Interviewer: How does a small protein grip a helical surface where greasy side chains lie among arginines and glutamines? That is the problem posed by this site on a RiboL-PSP-HEPN domain-containing protein from Pseudomonadota, and the starting design is a 65-residue minibinder.

Target: MKESVFPDIDGAFTWYIATKDGLRGLRAAIQCGAVLSEDIGDELYGMTLSEWQDYLRRQTVKHGVFATLALFAACEGGIRRDFEWRAMGEFGQTHAQRFRKLQVQAGDNAVPLNNILTGWIGAEGDKAWLRQRLLQLLTLFRQRNDLAHGRIAEDVAVERVYDLLCRIREKWCAAVPDFRGF

Starting binder: MSEKEILEKILYAMFKIPFDFMNFLDDNGIDSEEAKKTFEDMDSFIQNFAKKHGLNEFEVLSGKR

This is the structural model for those sequences.
């Protein structure tokens, strides 16, 4: 069983904040004598303010894209860890038989994330609020796929994605007491 | 664009309403029975639209068949 670099979305978001602050502070650190690796330093030490601002803008966009993908990876990892635990059924896990059937049907292949999610929607679909949050999550993973293929949405913000994932996690945990979260 | 593809785009757009409504209710601390009923009516209306036109909500939202 592989562990994610980010075991939950809170860890991924904390990493985003810490590294975002690092990017914003890099020029000041250079001005105060910070030593960079030679390959990076040779390019950065000679930048004008205008060049620096352009560099920072471009790096901030890349950083946001990768942070967003990290949030989705942490979310999927949590959902998959819960699925694997739940399909075992040894502790009376809610919906264990439903998820075991999905696992058996996949055999040696990984169960597609969409099948896990539609399994949850089928199991809890009479709870309109949870159903709609799970449907919302399907659209978020569709957007993740677009982002991974190099299509950048103008208004995709890391903080907004994190907020939506937190709201989904909260509703899911409230509706399913043994849901392990992400 | 086929008629089915148009209906799928309409269905996808319809889901924006309950998604935004949930966030609105949460942000303002609204927990009234009227708000809950309104949300359930939105959910039911969208499900009935999908059923009427033979659309699969999961495929439309995920972009997968």
């Amino acid at each position: 069983m592989k562990e994610s670099v980010f075991p939950d979305i809170d860890g991924a978001f904390t990493w985003y904040i810490a590294t975002k602050d690092g990017l914003r502070g890099l020029r000041a650190a250079i001005q105060c004598g910070a030593v960079l690796s030679e390959d990076i330093g040779d390019e950065l030490y000679g930048m004008t303010l205008s060049e620096w601002q352009d560099y920072l803008r471009r790096q901030t966009v890349k950083h946001g894209v990768f942070a967003t993908l990290a949030l989705f990876a942490a979310c999927e990892g949590g959902i998959r860890r819960d699925f694997e635990w739940r399909a075992m059924g040894e502790f009376g896990q809610t919906h264990a038989q439903r998820f075991r059937k999905l696992q058996v049907q996949a055999g040696d292949n990984a169960v597609p994330l969409n099948n896990i999610l539609t399994g949850w929607i089928g199991a809890e679909g009479d709870k309109a609020w949870l159903r709609q949050r799970l449907l919302q999550l399907l659209t978020l993973f569709r957007q993740r796929n677009d982002l991974a293929h190099g299509r950048i949405a103008e208004d995709v913000a890391v903080e907004r994605v994190y907020d939506l994932l937190c709201r989904i996690r909260e509703k899911w945990c409230a509706a399913v007491p043994d849901f392990r979260g992400f | 664009m086929s008629e089915k593809e148009i209906l799928e785009k309409i269905l996808y757009a319809m889901f924006k309403i309950p998604f935004d409504f949930m966030n609105f209710l949460d942000d303002n601390g609204i927990d009234s029975e009227e708000a809950k009923k309104t949300f359930e009516d939105m959910d039911s209306f969208i499900q009935n639209f999908a059923k009427k036109h033979g659309l699969n909500e999961f495929e439309v939202l995920s972009g997968k068949r």

Designer: It has to cover the nonpolar patches while giving the polar groups partners. All structures and outcomes here are computed, and none is measured in an experiment. The binder's first helix lies along target W129, Q132, R133 and L135, its second meets A128 and R131, and its third reaches T118, I121 and R142. Each candidate is compared with the parent, the best design so far.

Interviewer: In the binder's third helix, V60 makes a backbone hydrogen bond to target R142. What does V60→Q do?

Designer: Computed binding goes down sharply, so the parent stays. The backbone bond survives, but binder L61 loses contact with target T139. Glutamine gains no partner and may disturb the local packing.

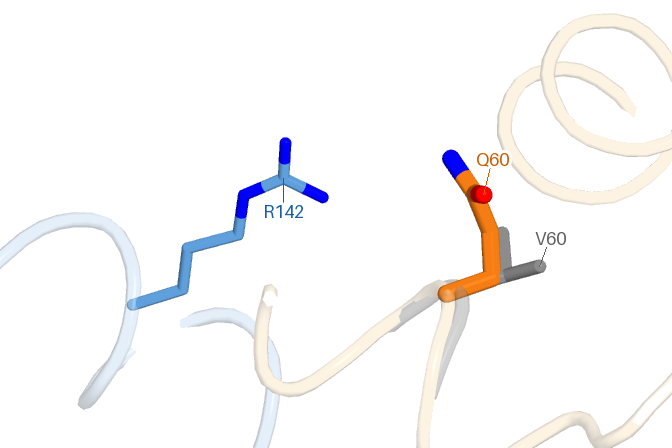
V60→Q beside target R142, with the old side chain gray, the new one orange and target residues blue. These views use one predicted model apiece and draw its polar contacts as dashes; the discussion ignores those that don't recur across predictions.

Interviewer: Binder Q47, in the second helix, rests against target R131. How about Q47→E?

Designer: It is predicted to weaken binding and is dropped. The glutamate only grazes R131, and binder D26 loses its salt bridge to target R167. Binder D43 and E57 already pair with R131, so another acid may crowd like charges together.

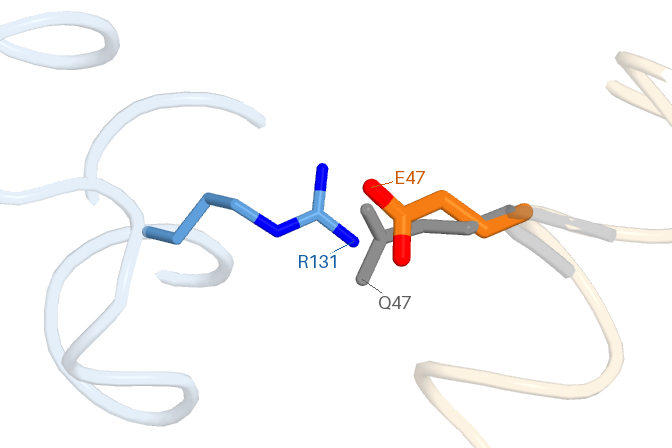
Q47→E beside target R131.

Interviewer: In the first helix, M22 contacts target W129, Q132 and R133, N23 hydrogen-bonds to R133 and touches R167, and D26 pairs with both arginines. What happens with M22→R/N23→E/D26→Q?

Designer: This candidate is far inferior by the score, and it has no reliable placement on the target. Adding an arginine and removing an acid near R133 could be unfavorable, but the mutations cannot be judged separately.

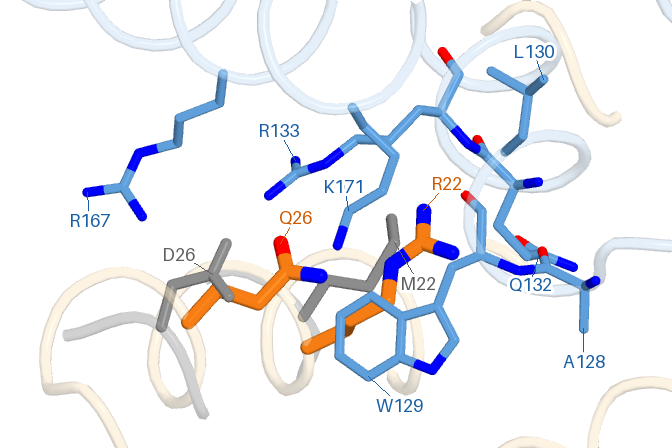
M22→R and D26→Q overlaid on the parent's pose, near target W129, R133 and R167.

Interviewer: L61, in the binder's third helix, lies against target L135 and T139. And L61→A?

Designer: Predicted affinity rises, making this the new parent. Alanine sits against target L138, and binder Y12 gains contact with T139, although binder F15 loosens from Q132 and L135 and the bridge from D26 to R167 is lost. The smaller side chain may let the helices settle more comfortably.

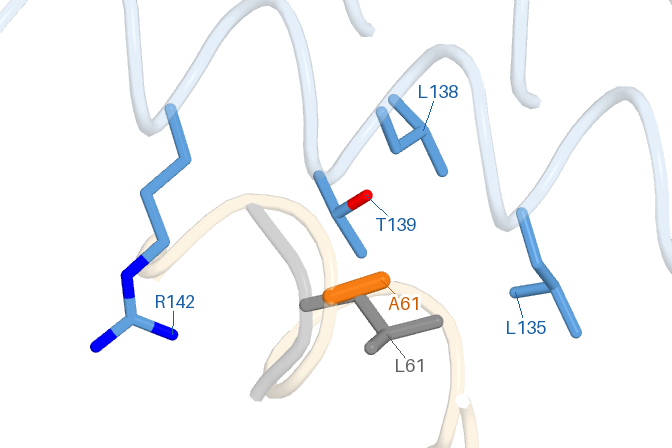
L61→A among target L135, L138, T139 and R142.

Interviewer: Binder Y12 now touches target T139 and R142, M22 covers W129, Q132 and R133, and E57 pairs with R131. What about Y12→R/M22→F/E57→W?

Designer: The modelled interaction gets much weaker, and the binder's position becomes uncertain. Losing the acid at R131 or placing a positive charge near R142 might explain it, though neither is isolated. The parent stands.

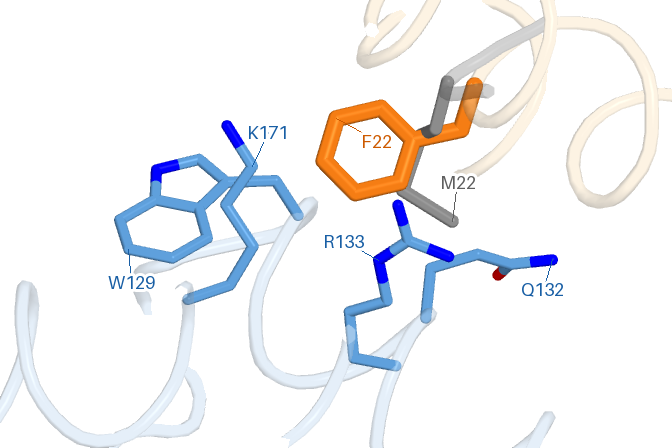
M22→F near target W129, Q132, R133 and K171.

Interviewer: Binder D26 bridges to target R133 and K171, S62 touches L138, and the loop residue K64 skims N114 and N115. How does D26→T/S62→Q/K64→L fare?

Designer: Predicted affinity falls steeply, and the candidate is discarded. The binder shifts, T26 and Q62 make only glancing contacts, and L64 finds no lasting partner. The cost may come from that overall displacement, with no single mutation clearly responsible.

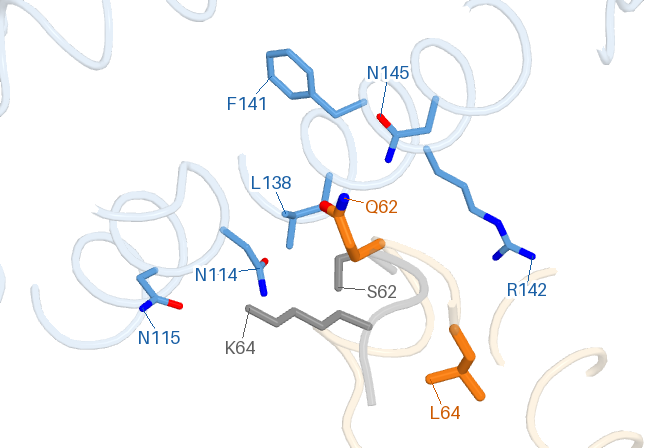
S62→Q and K64→L near target N114, N115, L138 and R142.

Interviewer: F19, in the binder's first helix, sits on target L135, Q136 and T139. What does F19→Y bring?

Designer: A large drop in computed binding, so phenylalanine stays. Tyrosine hydrogen-bonds to the backbone of L135 and Q136 and still touches Q136 and T139, but no longer packs against L135. Those bonds may not repay the cost of taking a hydroxyl out of water and losing that nonpolar contact.

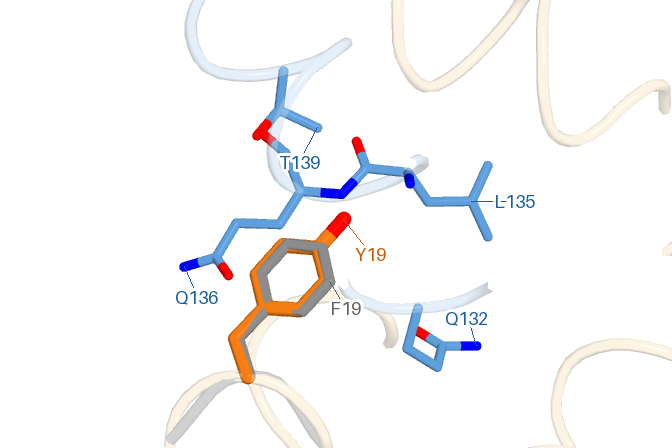
F19→Y among target Q132, L135, Q136 and T139.

Interviewer: One turn away, binder F15 just brushes target L135 and T139. What about F15→V?

Designer: It is predicted to weaken binding greatly and is not kept. Valine grazes target Q132, and binder N23 gains a hydrogen bond to R167. These contacts do not explain so large a loss. Perhaps the ring supports the binder's own packing.

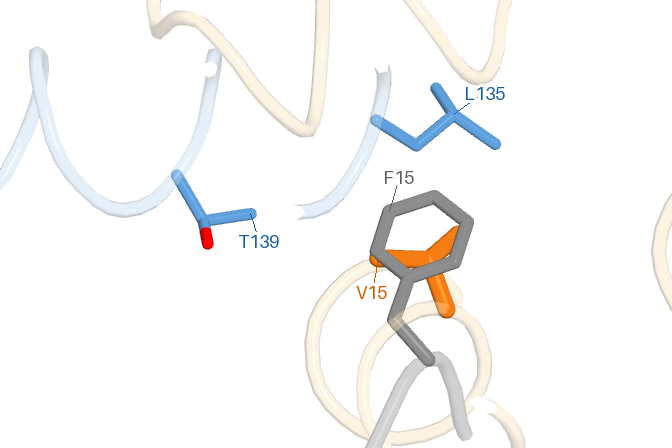
F15→V near target L135 and T139.

Interviewer: F39, in the binder's second helix, lies against target A128, W129 and Q132. What follows from F39→R?

Designer: Computed binding goes down a long way, with no dependable bound arrangement, so F39 remains. Its flat ring probably suits the alanine and tryptophan much better than a flexible, charged side chain does.

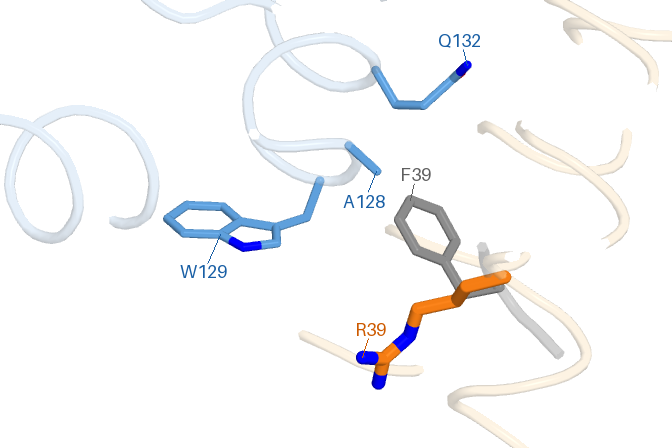
F39→R overlaid on the parent's pose, beside target A128, W129 and Q132.

Interviewer: Binder D26 still pairs with target R133 and K171. What does D26→E do?

Designer: The modelled interaction gets stronger, and this becomes the parent. Glutamate keeps those bridges, adds one to R167, and both touches and hydrogen-bonds to W129. Its extra methylene seems to improve the reach, though which new contact matters is unclear.

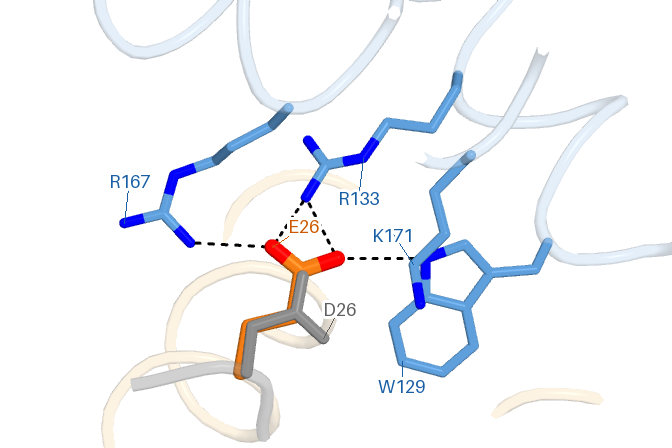
D26→E among target W129, R133, R167 and K171.

Interviewer: Binder Y12 meets target T139 and R142, M22 meets W129, Q132 and R133, and E40 lightly touches A128. How about Y12→H/M22→E/E40→Q?

Designer: By the score it is far inferior, so the parent holds. E22 bridges to R133 and K171 but leaves W129 and Q132, H12 makes faint contact, and Q40 has no consistent partner. Binder L25 also loses W129 and F19 loses T139, while F15 and D43 gain some packing. Uncovering the tryptophan may outweigh the new charge pairs.

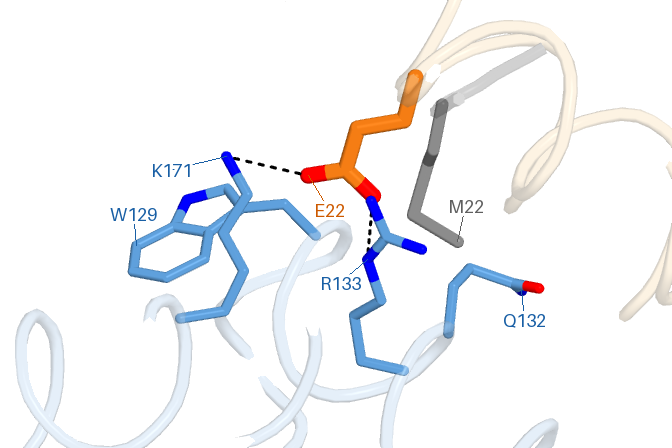
M22→E near target W129, Q132, R133 and K171.

Interviewer: With M22 on that same patch, Q47 on target R131 and S62 on L138, what comes of M22→W/Q47→T/S62→W?

Designer: Predicted affinity falls markedly, and none is retained. W22 contacts target W129, R133 and K171, T47 hydrogen-bonds to R131, and W62 spreads over L113, N114, L138 and F141. The contacts look generous and do not readily explain the result, although binder L25 again loses W129.

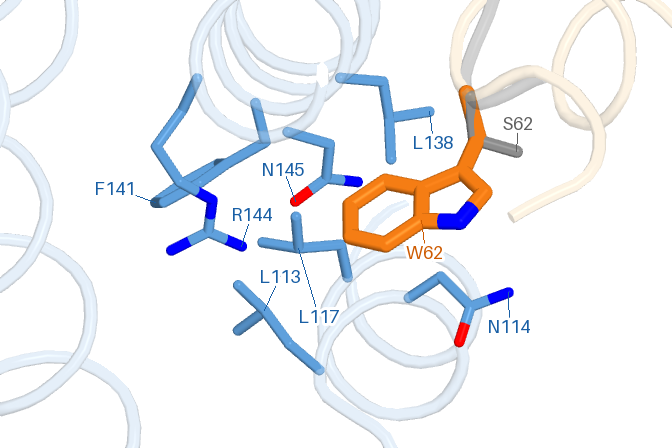
S62→W near target L113, N114, L138 and F141.

Interviewer: What about S62→A alone, replacing the binder serine that touches target L138?

Designer: Computed binding is essentially unchanged, and serine stays. Alanine just skims N114, L138 and R142, suggesting that the hydroxyl contributes little.

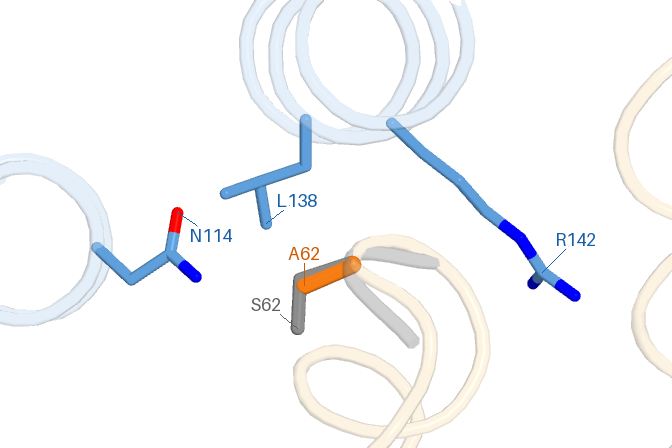
S62→A near target N114, L138 and R142.

Interviewer: In the first helix, P18 touches target Q132, F19 sits on L135, Q136 and T139, and M22 covers W129, Q132 and R133. What does P18→A/F19→W/M22→Q do?

Designer: It is predicted to strengthen binding, and all three pass into the new parent. A18 still touches Q132. W19 keeps the phenylalanine's contacts, including the L135 packing that tyrosine lost, and hydrogen-bonds to Q132's side chain and backbone. Q22 bonds to the backbone of W129 while packing against W129 and R133. Binder F15 and A61 gain L135, A61 makes a backbone bond to T139, and E26 loses its bridge to K171. Adding hydrogen bonds while preserving packing may help, as may removing a helix proline, but the credit cannot be divided.

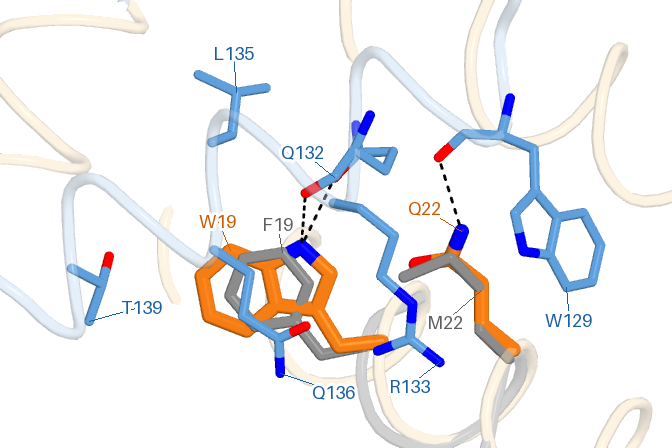
F19→W and M22→Q among target W129, Q132, R133, L135, Q136 and T139.

Interviewer: Binder E40, in the second helix, makes only slight contact with target A128. And E40→V?

Designer: Predicted affinity holds about level, so the parent is kept. Valine touches A128 just as lightly, which suggests a peripheral position.

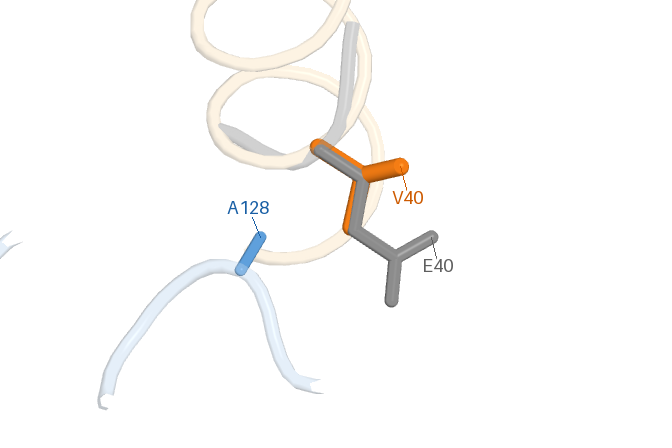
E40→V beside target A128.

Interviewer: Binder Y12 rests on target T139 and now hydrogen-bonds to R142. What does Y12→H do by itself?

Designer: The modelled interaction is about as strong as before, and tyrosine remains. Histidine hardly reaches either residue, so those contacts appear dispensable. That makes it a less likely cause of the earlier loss with Y12→H/M22→E/E40→Q, though the parent differs.

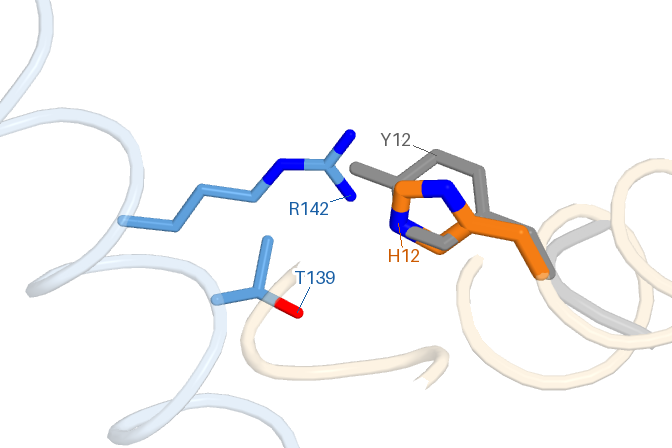
Y12→H near target T139 and R142.

Interviewer: Binder E26 hydrogen-bonds to target W129, touches W129 and K171, and pairs with R133 and R167. How does E26→V fare?

Designer: It is roughly equal by the score and is not adopted. Valine packs against W129 and R167, while binder N23 trades packing on R167 for a hydrogen bond. Charge is evidently optional in this parent. Glutamate and valine both contact W129, which may be what aspartate lacked.

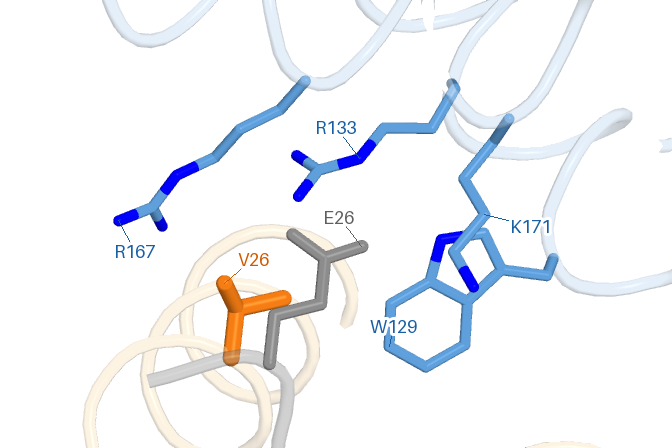
E26→V among target W129, R133, R167 and K171.

Interviewer: F58, in the binder's third helix, lies against target T118, I121, L135 and L138. What about F58→E?

Designer: Computed binding barely moves, and the parent stays. Glutamate loses L135 but keeps the other contacts, perhaps through its methylenes. The contacts leave it unclear why a charge is tolerated on so nonpolar a patch.

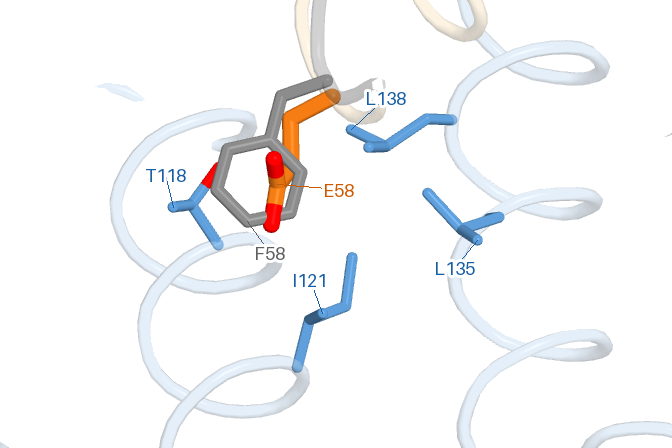
F58→E among target T118, I121, L135 and L138.

Interviewer: Which design comes out best overall?

Designer: The one carrying P18→A/F19→W/M22→Q/D26→E/L61→A. Its predicted binding is far stronger than the starting design's, and its interface is modelled with confidence.

Final binder: MSEKEILEKILYAMFKIAWDFQNFLEDNGIDSEEAKKTFEDMDSFIQNFAKKHGLNEFEVASGKR

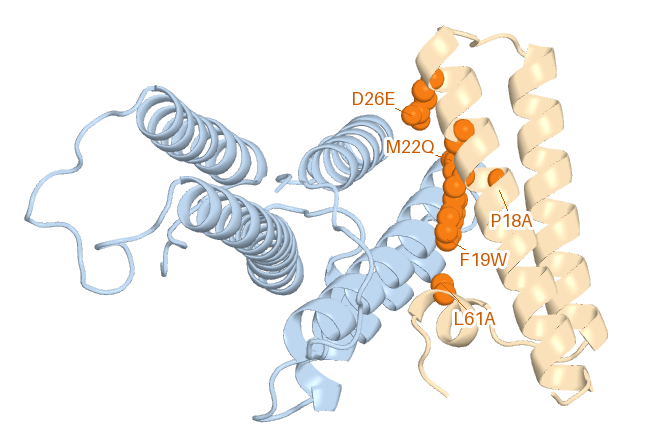
The final complex, with the target pale blue, the binder pale orange and side chains that differ from the start as orange spheres.

Interviewer: So what does this target want from a binder?

Designer: The predictions favor close packing along target W129, Q132 and L135, with hydrogen bonds that leave this packing intact. On the binder, that means phenylalanine at 15 and 39, with L25 against W129. Tryptophan at 19 and glutamine at 22 are favored as a set with alanine at 18. Position 26 suits a side chain that contacts W129, either glutamate or valine, and position 61 prefers alanine to leucine. Around target R131, the best design keeps the acids D43 and E57 beside neutral Q47, though neither acid is changed on its own. Positions 12, 40, 58 and 62 tolerate the single substitutions tried.

The predictions disfavor valine at 15, tyrosine at 19, arginine at 39, glutamate at 47 and glutamine at 60. Charged or aromatic residues at 22 also call for caution, although they appear only in combinations. An added salt bridge or hydrogen bond is a poor guide by itself, particularly when it comes with lost packing on target W129 or L135.